Q: The target is the NIF system FeS cluster assembly NifU N-terminal domain-containing protein from unclassified Bacteroides.

Target sequence: MVTIRKILKDCGYSDKAIAYYINRVNVGVIDKPTIQHAITGPCGDTIEYYFIIESNVIREVKFLAIGCPGIYSSGSALTTMILGKTPEQAIRLHVEDIVDFLEGVPEMKMECVVLAKKGMDEALVNL

Starting nanobody, numbered sequentially along the chain: EVQLVESGGGLVQPGGSLRLSCAASGVTSDSSLMGWFRQAPGKGREFVATHISSPEWGRTNYADSVKGRFTISRDNAGNSVYLQMNSLRAEDTAVYYCLFGVLIEGEGPLWISYWGQGTQVTVSS

In silico complex, binder last:
């Protein structure tokens, strides 16, 4: 029997990226968020962020996604990295920081990381 | 088996209107996405509009280039999606593709996407 973990590992996902995807880290909605923003890429991949921001600090963040495991792991990583940060600190993160946090993603999934980062930046710029 | 049937494309003058339709048949999920994407000659596929329906997530989204001119809607059964295109411009000329995505829950969330064959929209004077 081939598990999803085995398939993703063979595709080049790190154990950390796989765990974030399977555990749905930070996947969900926030009722009455400070910011709710979605971005959709050319392949239909979609990520929508929900923020609670108080005193210029990201107090809560959740996301929903449509797409491959790469968009989920990217969203989970990014939301984990930015919790407790200011919006300005979050915007200064680079795509490479997300890949490093995940300990690697497949090269063909870099578009997912880029989309996740772009969507977060758009959400926080619209404050 | 999911099947998508697109219709409504055609030739129209600038400033005109068209209504695209897409009907899906097959397995449905509590969480699904229907939407429209387009591809002009020599360009990549671009997002136009989506309608997401789920217990947690009901939302429409539009590309900036079509906001205020295009309206996406979905029928009560959720198996058909429509795109009303008003104030059409030459830049809207493209093959328009219907997208249907469904969520399959497992060890992790898995979205399966289906694409239609496309319908040509030509805006020309």
């Amino acid at each position: 029997m081939v598990t999803i973990r085995k398939i993703l590992k063979d595709c080049g996902y790190s154990d950390k990226a796989i765990a974030y995807y399977i555990n749905r880290v930070n996947v969900g909605v926030i009722d009455k968020p400070t910011i709710q923003h979605a971005i959709t890429g050319p392949c239909g991949d979609t990520i929508e962020y929900y923020f609670i921001i108080e005193s210029n600090v990201i107090r809560e963040v959740k996301f929903l996604a449509i797409g491959c495991p790469g968009i989920y792991s990217s969203g989970s990583a990014l939301t984990t990295m930015i919790l407790g940060k200011t919006p300005e600190q979050a915007i200064r993160l680079h795509v490479e920081d997300i890949v490093d946090f995940l300990e690697g993603v497949p090269e063909m999934k870099m578009e997912c990381v880029v989309l996740a980062k772009k969507g977060m930046d758009e959400a926080l710029v619209n404050l | 088996e999911v099947q998508l049937v697109e219709s409504g494309g055609g030739l129209v003058q600038p400033g005109g209107s068209l209504r695209l339709s897409c009907a899906a048949s097959g397995v449905t999920s509590d969480s699904s996405l229907m939407g429209w994407f387009r591809q002009a000659p020599g360009k990549g596929r671009e997002f136009v509009a989506t309608h997401i329906s789920s217990p947690e997530w009901g939302r429409t989204n539009y590309a900036d280039s079509v906001k205020g001119r295009f309206t996406i809607s979905r029928d009560n059964a959720g198996n058909s999606v429509y795109l009303q295109m008003n104030s059409l411009r030459a830049e809207d000329t493209a093959v328009y593709y219907c997208l249907f995505g469904v969520l399959i829950e497992g060890e992790g969330p898995l979205w399966i996407s289906y694409w239609g064959q496309g319908t040509q929209v030509t805006v020309s004077s």

A: All the structures and binding outcomes here come from computation, not measurement.

Q: The binder's Pro109, in CDR3, lies against the target's Tyr21, Arg24 and Tyr72, with a backbone hydrogen bond to Tyr21. Is P109W predicted to improve on the starting template?

A: No, it is a large predicted step backward. The variant cannot be placed reliably on the target, perhaps because tryptophan overfills the site.

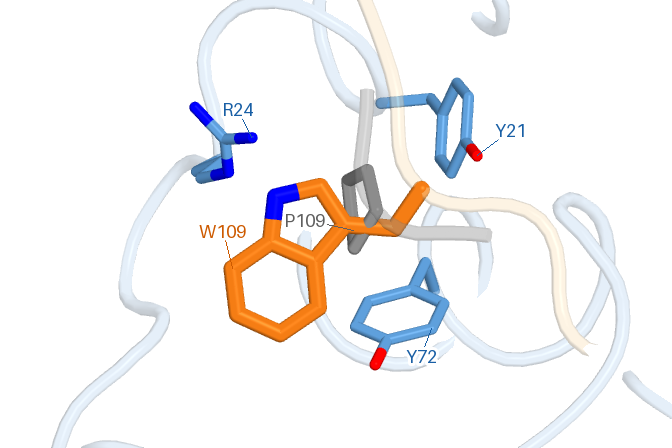
P109W beside Tyr21, Arg24 and Tyr72, with the old side chain gray, the new one orange and target residues blue. Throughout, dashed lines are the polar contacts of just the one model drawn; the text counts only contacts that most of the models share.

Q: Ile52, in CDR2, rests on the target's Ile66. What's the verdict on I52S?

A: Unfavourable, with much weaker predicted binding. Serine makes no lasting contact, the binder shifts, and its Trp57 loses a hydrogen bond to the target's Glu48. The hydrophobic contact probably helps seat CDR2.

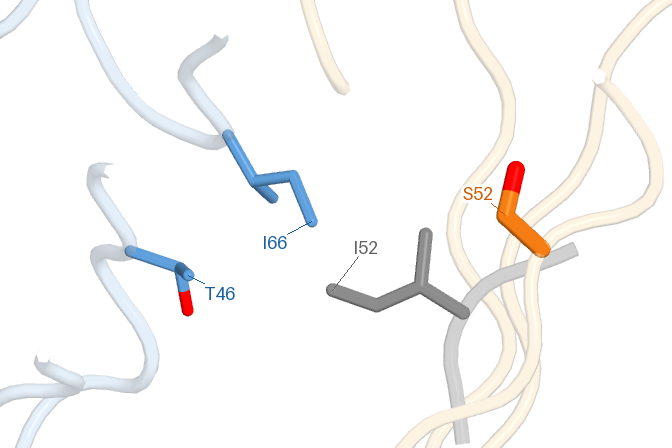
I52S with the target's Thr46 and Ile66.

Q: Glu107, in CDR3, contacts the target's Ile4 and hydrogen-bonds through its backbone to Arg24. Would E107F be worth keeping?

A: No, predicted binding declines. Both contacts survive, and the binder's Trp111 gains a backbone hydrogen bond with the target's Gly67, so the contacts don't explain the decline.

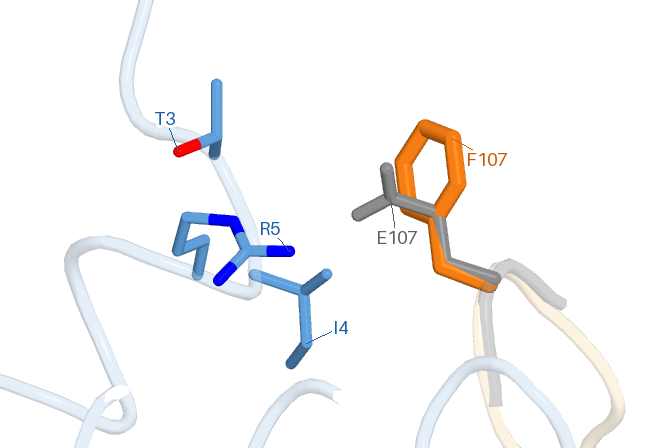
E107F with the target's Thr3, Ile4 and Arg5.

Q: Thr50, in CDR2, grazes the target's Thr40. Should T50P go into affinity maturation?

A: No, it is predicted to undermine binding severely. Proline brushes Ala38 and Thr40, and the binder shifts. Its Ser31 and Leu33 reach the target's Leu64, and its His51 reaches Ile66, but Phe37 leaves the target's Pro42, Ile52 leaves Ile66 and Trp57 leaves Thr46. Proline may distort the backbone here.

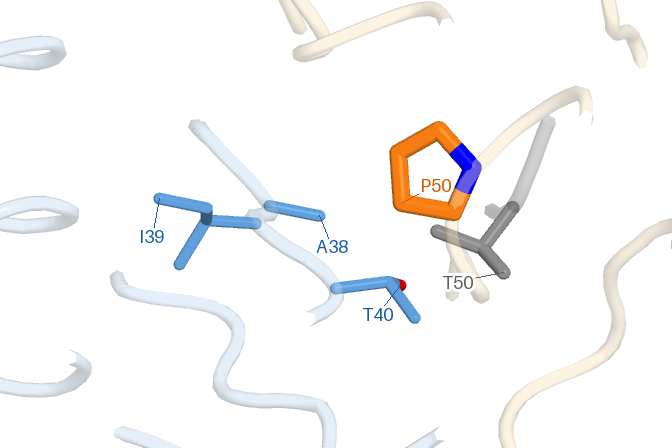
T50P with the target's Ala38, Ile39 and Thr40, the old binder laid onto the new pose.

Q: Gly108, in CDR3, lightly touches the target's Tyr21, Ile22 and Arg24. Is G108S better, worse or equivalent?

A: A far worse binder, by prediction, with no dependable placement. The loop may need glycine's small size or backbone freedom.

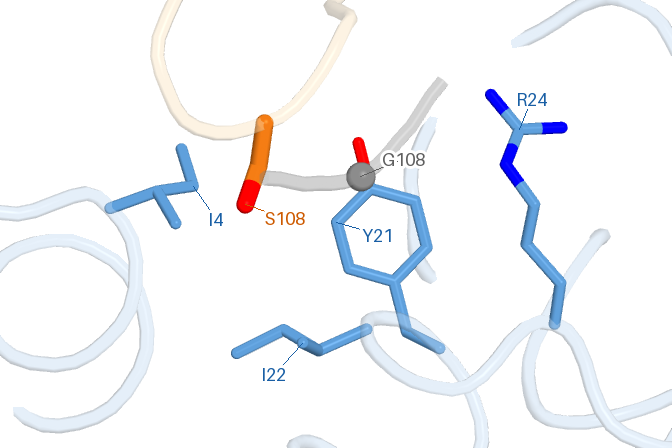
G108S with the target's Ile4, Tyr21, Ile22 and Arg24.

Q: Leu110, also in CDR3, skims the target's Tyr21. In which direction does L110I push binding?

A: Predicted binding stays about where it is, and the template keeps leucine. Isoleucine skims Tyr21 too, so branching seems to matter little at this marginal contact.

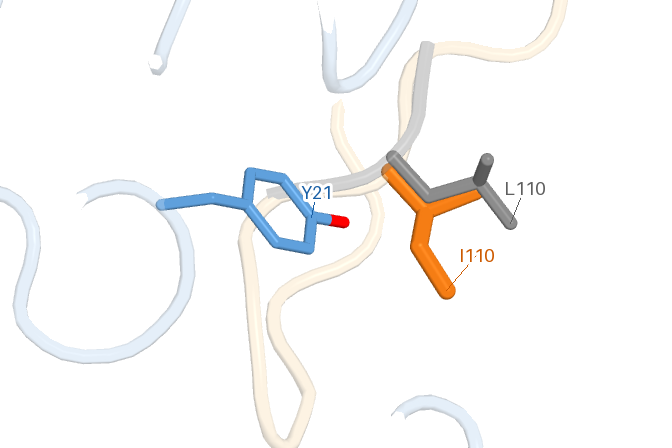
L110I with the target's Tyr21.

Q: Leu103, in CDR3, has no consistent contact with the target. Does L103W improve on the template?

A: No, it is predicted to be a major setback, and no reliable binding position emerges. Lost contacts can't account for that, though the bulky ring might disturb the loop's shape.

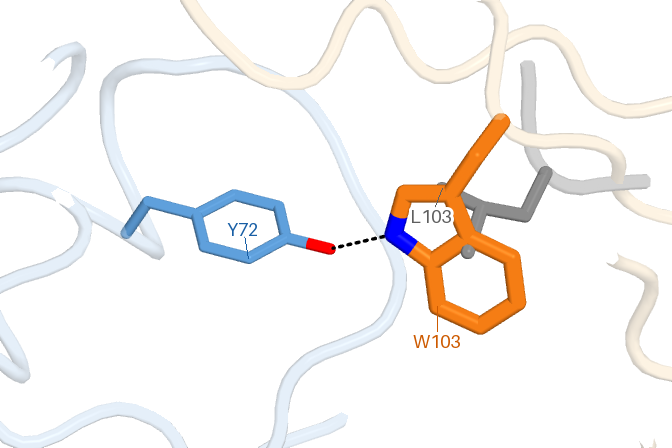
L103W with the target's Tyr72.

Q: Trp111, in CDR3, sits against the target's Ile66, Gly67 and Tyr72, hydrogen-bonding to Tyr72 and the Ala65 backbone. What's the verdict on W111F?

A: Neutral. Predicted binding is about the same, and tryptophan stays. Phenylalanine still covers Ile66 and Gly67 but loses Tyr72 and the hydrogen bonds. The binder's Leu103 now reaches Ile66, while Ile52 trades Ile66 for Thr46. A hydrophobic ring may supply most of what this site needs.

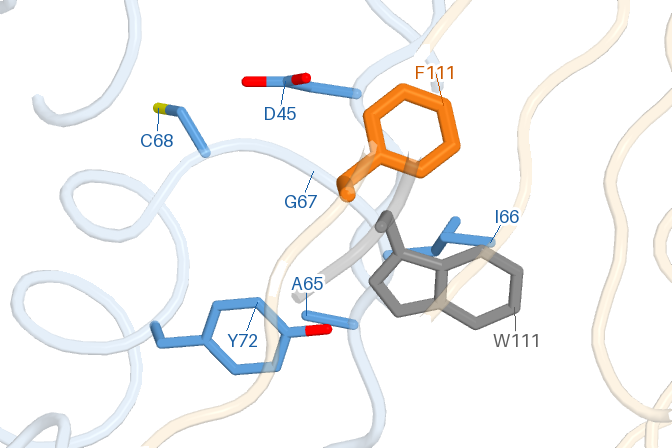
W111F with the target's Asp45, Ala65, Ile66, Gly67, Cys68 and Tyr72.

Q: Leu99, in CDR3, just brushes the target's Gly44. If L99V were adopted, would it be worth keeping?

A: No, predicted binding declines sharply. Valine has no stable target contact, the binder moves, and its Phe37 loses the target's Pro42. The longer leucine may support this part of the binding face.

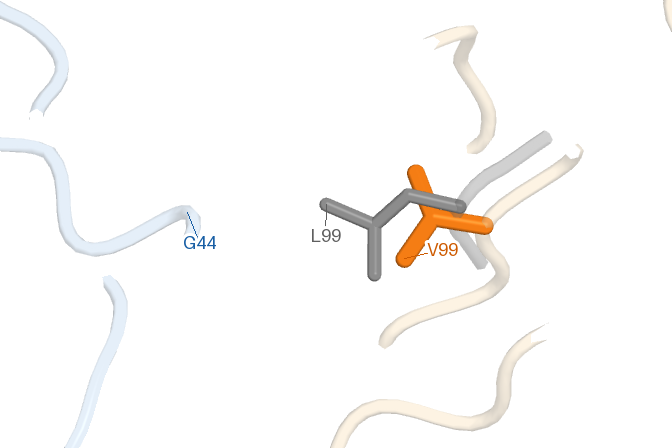
L99V with the target's Gly44.

Q: Leu33, in CDR1, leans on the target's Ile66. Should L33Q go into affinity maturation?

A: Yes, it is predicted to boost binding, and this variant becomes the template. Glutamine keeps the Ile66 contact and adds hydrogen bonds to the target's Thr46 and Gly44 backbone. Its amide probably satisfies polar groups on the target's strand that leucine cannot.

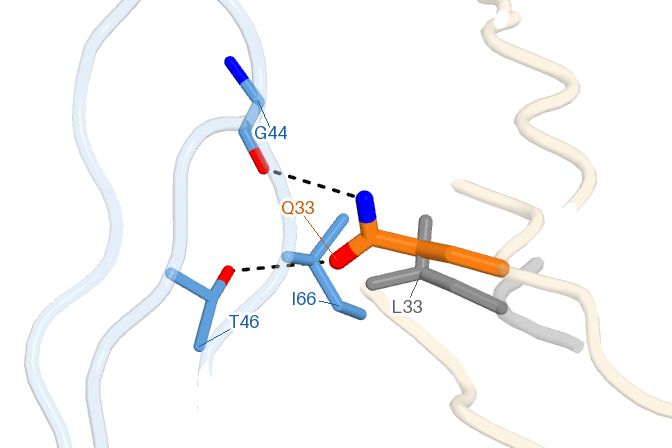
L33Q with the target's Gly44, Thr46 and Ile66.

Q: With Gln33 in place, Pro109 still meets the target's Tyr21, Arg24 and Tyr72. Is P109W better, worse or equivalent here?

A: A much worse predicted binder. Tryptophan keeps the backbone bond to Tyr21 and contacts Arg24, Val27 and Tyr72. However, Arg24 loses its salt bridge with the binder's Glu105 and its hydrogen bonds to the Gly106 and Glu107 backbone. The change seems to loosen the loop's hold on that arginine.

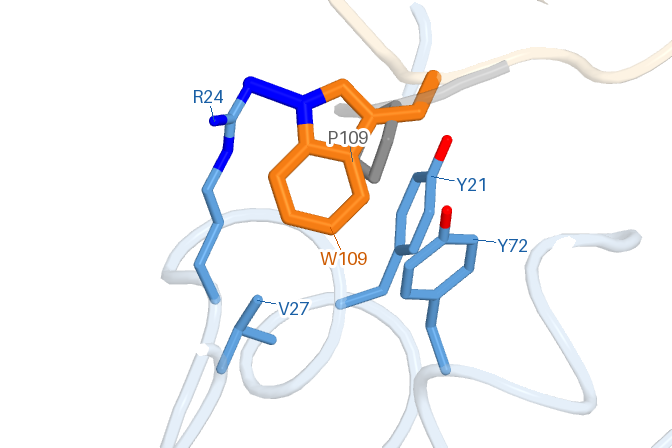
P109W with the target's Tyr21, Arg24, Val27 and Tyr72.

Q: At that same proline, in which direction does P109F push binding?

A: Downward, the prediction says. Phenylalanine retains proline's partners, and the binder's Leu110 gains the target's Pro69. But Glu107 moves from the target's Ile4 to Thr3, and Glu105 and Gly106 lose their bonds to Arg24. Again, the cost appears to fall on neighbouring loop residues.

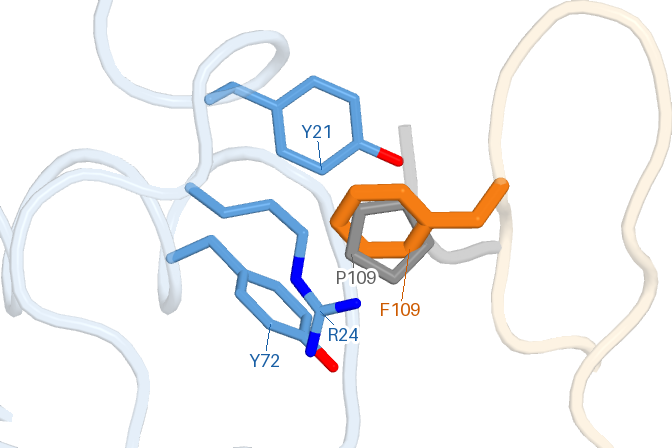
P109F with the target's Tyr21, Arg24 and Tyr72.

Q: In this template, Trp111 covers the target's Ile66, Gly67 and Tyr72 and hydrogen-bonds to Tyr72. Is W111I an improvement?

A: No, it is a big step backward in the prediction, with no trustworthy placement. Since phenylalanine was tolerated earlier, the site may need a flat ring as well as hydrophobicity.

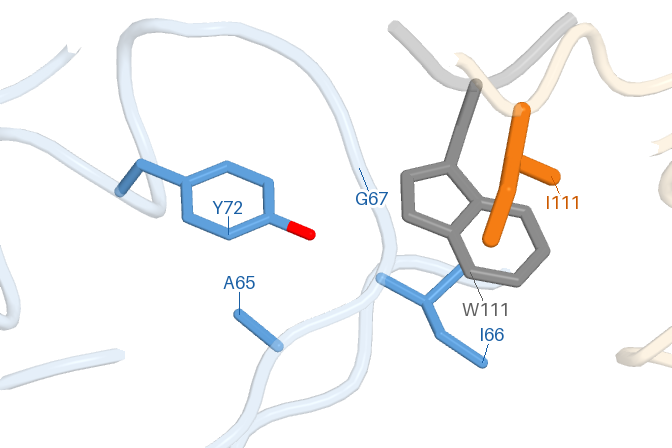
W111I with the target's Ala65, Ile66, Gly67 and Tyr72, the variant laid onto the earlier design's pose.

Q: Gly108 now grazes the target's Tyr21 and Arg24. What's the verdict on G108E?

A: Unfavourable, with far weaker predicted binding. Glutamate contacts the target's Ile4 and hydrogen-bonds to its backbone, and Leu110 reaches Pro69. Yet the binder's Glu107 loses Ile4, while Glu105 and Gly106 release Arg24. Together with serine, this suggests the loop accommodates a side chain here poorly.

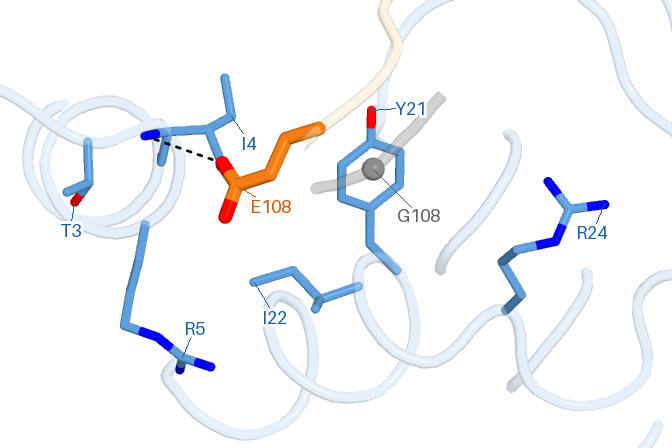
G108E with the target's Thr3, Ile4, Arg5, Tyr21, Ile22 and Arg24.

Q: Would P109I, at the proline beside the target's Tyr21, Arg24 and Tyr72, be worth keeping?

A: No, predicted binding falls steeply. Isoleucine contacts Arg24 and Tyr72 and keeps the backbone bond to Tyr21, but no longer nestles against that tyrosine. Glu105, Gly106 and Glu107 all lose their bonds to Arg24. Proline's compact, rigid ring probably sets the loop's shape.

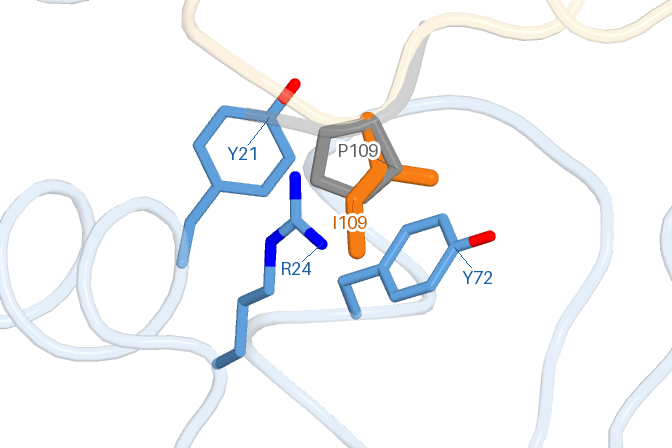
P109I with the target's Tyr21, Arg24 and Tyr72.

Q: Should W111H, replacing the tryptophan against the target's Ile66, Gly67 and Tyr72, go into affinity maturation?

A: No, it is expected to weaken binding greatly. Histidine contacts Ile66 and Gly67 and hydrogen-bonds to the Gly67 backbone, but loses Tyr72. Phenylalanine lost Tyr72 with little effect, so histidine's smaller, more polar ring is the likelier cause.

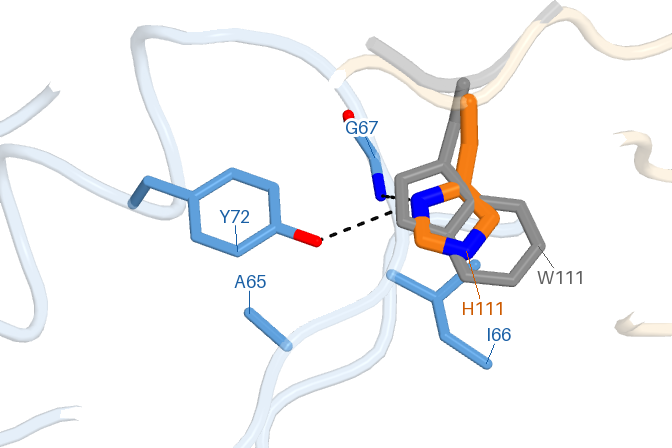
W111H with the target's Ala65, Ile66, Gly67 and Tyr72.

Q: Gly58, in CDR2, makes no persistent target contact. Is G58D better, worse or equivalent?

A: A better binder, by prediction, and it joins L33Q in the template. Aspartate makes no persistent contact either, so the contacts offer no explanation. It might steady the loop between Trp57 and Arg59, which both engage the target's Glu48.

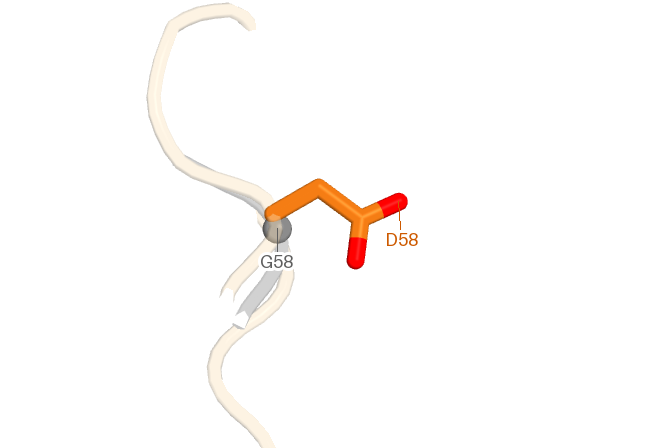
G58D, with no target residue close enough to be drawn.

Q: With Asp58 added, Pro109 keeps the target's Tyr21, Arg24 and Tyr72 as partners. In which direction does P109I push binding now?

A: Steeply downward in the prediction. Isoleucine again keeps the backbone bond to Tyr21 and contacts Arg24 and Tyr72, without fitting against Tyr21. Glu107 loses its backbone bond to Arg24, which again suggests that proline organises the loop.

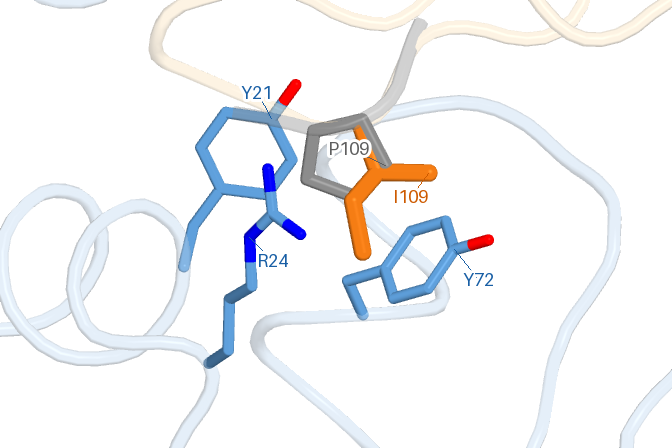
P109I with the target's Tyr21, Arg24 and Tyr72.

Q: Which design comes out best overall?

A: The one carrying L33Q and G58D. It is predicted to bind far better than the starting nanobody, with a confidently modelled interface.

Its sequence: EVQLVESGGGLVQPGGSLRLSCAASGVTSDSSQMGWFRQAPGKGREFVATHISSPEWDRTNYADSVKGRFTISRDNAGNSVYLQMNSLRAEDTAVYYCLFGVLIEGEGPLWISYWGQGTQVTVSS

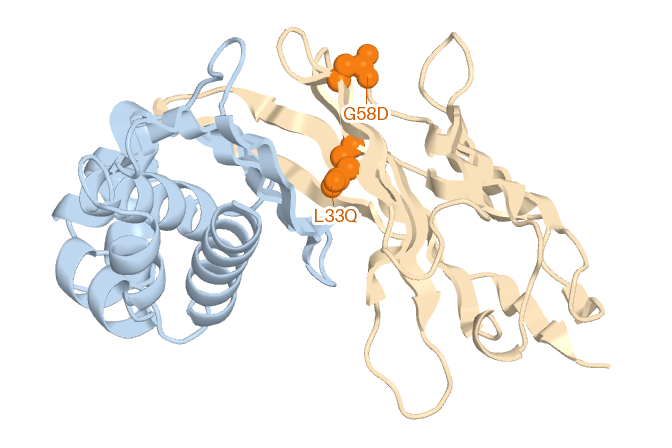
The whole final complex, target pale blue and binder pale orange, with side chains that differ from the start as orange spheres.

Q: What does this target want from a binder?

A: The predictions favor hydrophobic cover around the target's Ile66, with polar partners alongside. The binder's Ile52 and Trp57 supply that cover, together with a large, hydrophobic aromatic ring at 111, either tryptophan or phenylalanine. Gln33 touches the same patch while hydrogen-bonding to the target's Gly44 and Thr46. Trp57 and the positive Arg59 engage the target's Glu48, and aspartate is favored between them at 58. The framework's Phe37, Arg45, Phe47 and Trp115 meet the target's stretch from Thr40 to Gly44, though none of them is varied here.

Around the target's Tyr21, Arg24 and Tyr72, the predictions favor the existing CDR3: Glu105 for the salt bridge, the Gly106 and Glu107 backbone for hydrogen bonds, glycine at 108 and proline at 109. Position 110 accepts leucine or isoleucine.

They disfavor side chains at 108, bulkier residues at 109, isoleucine or histidine at 111, serine at 52 and phenylalanine at 107. Proline at 50, valine at 99 and tryptophan at 103 are also to be avoided, even though those positions make little or no contact with the target.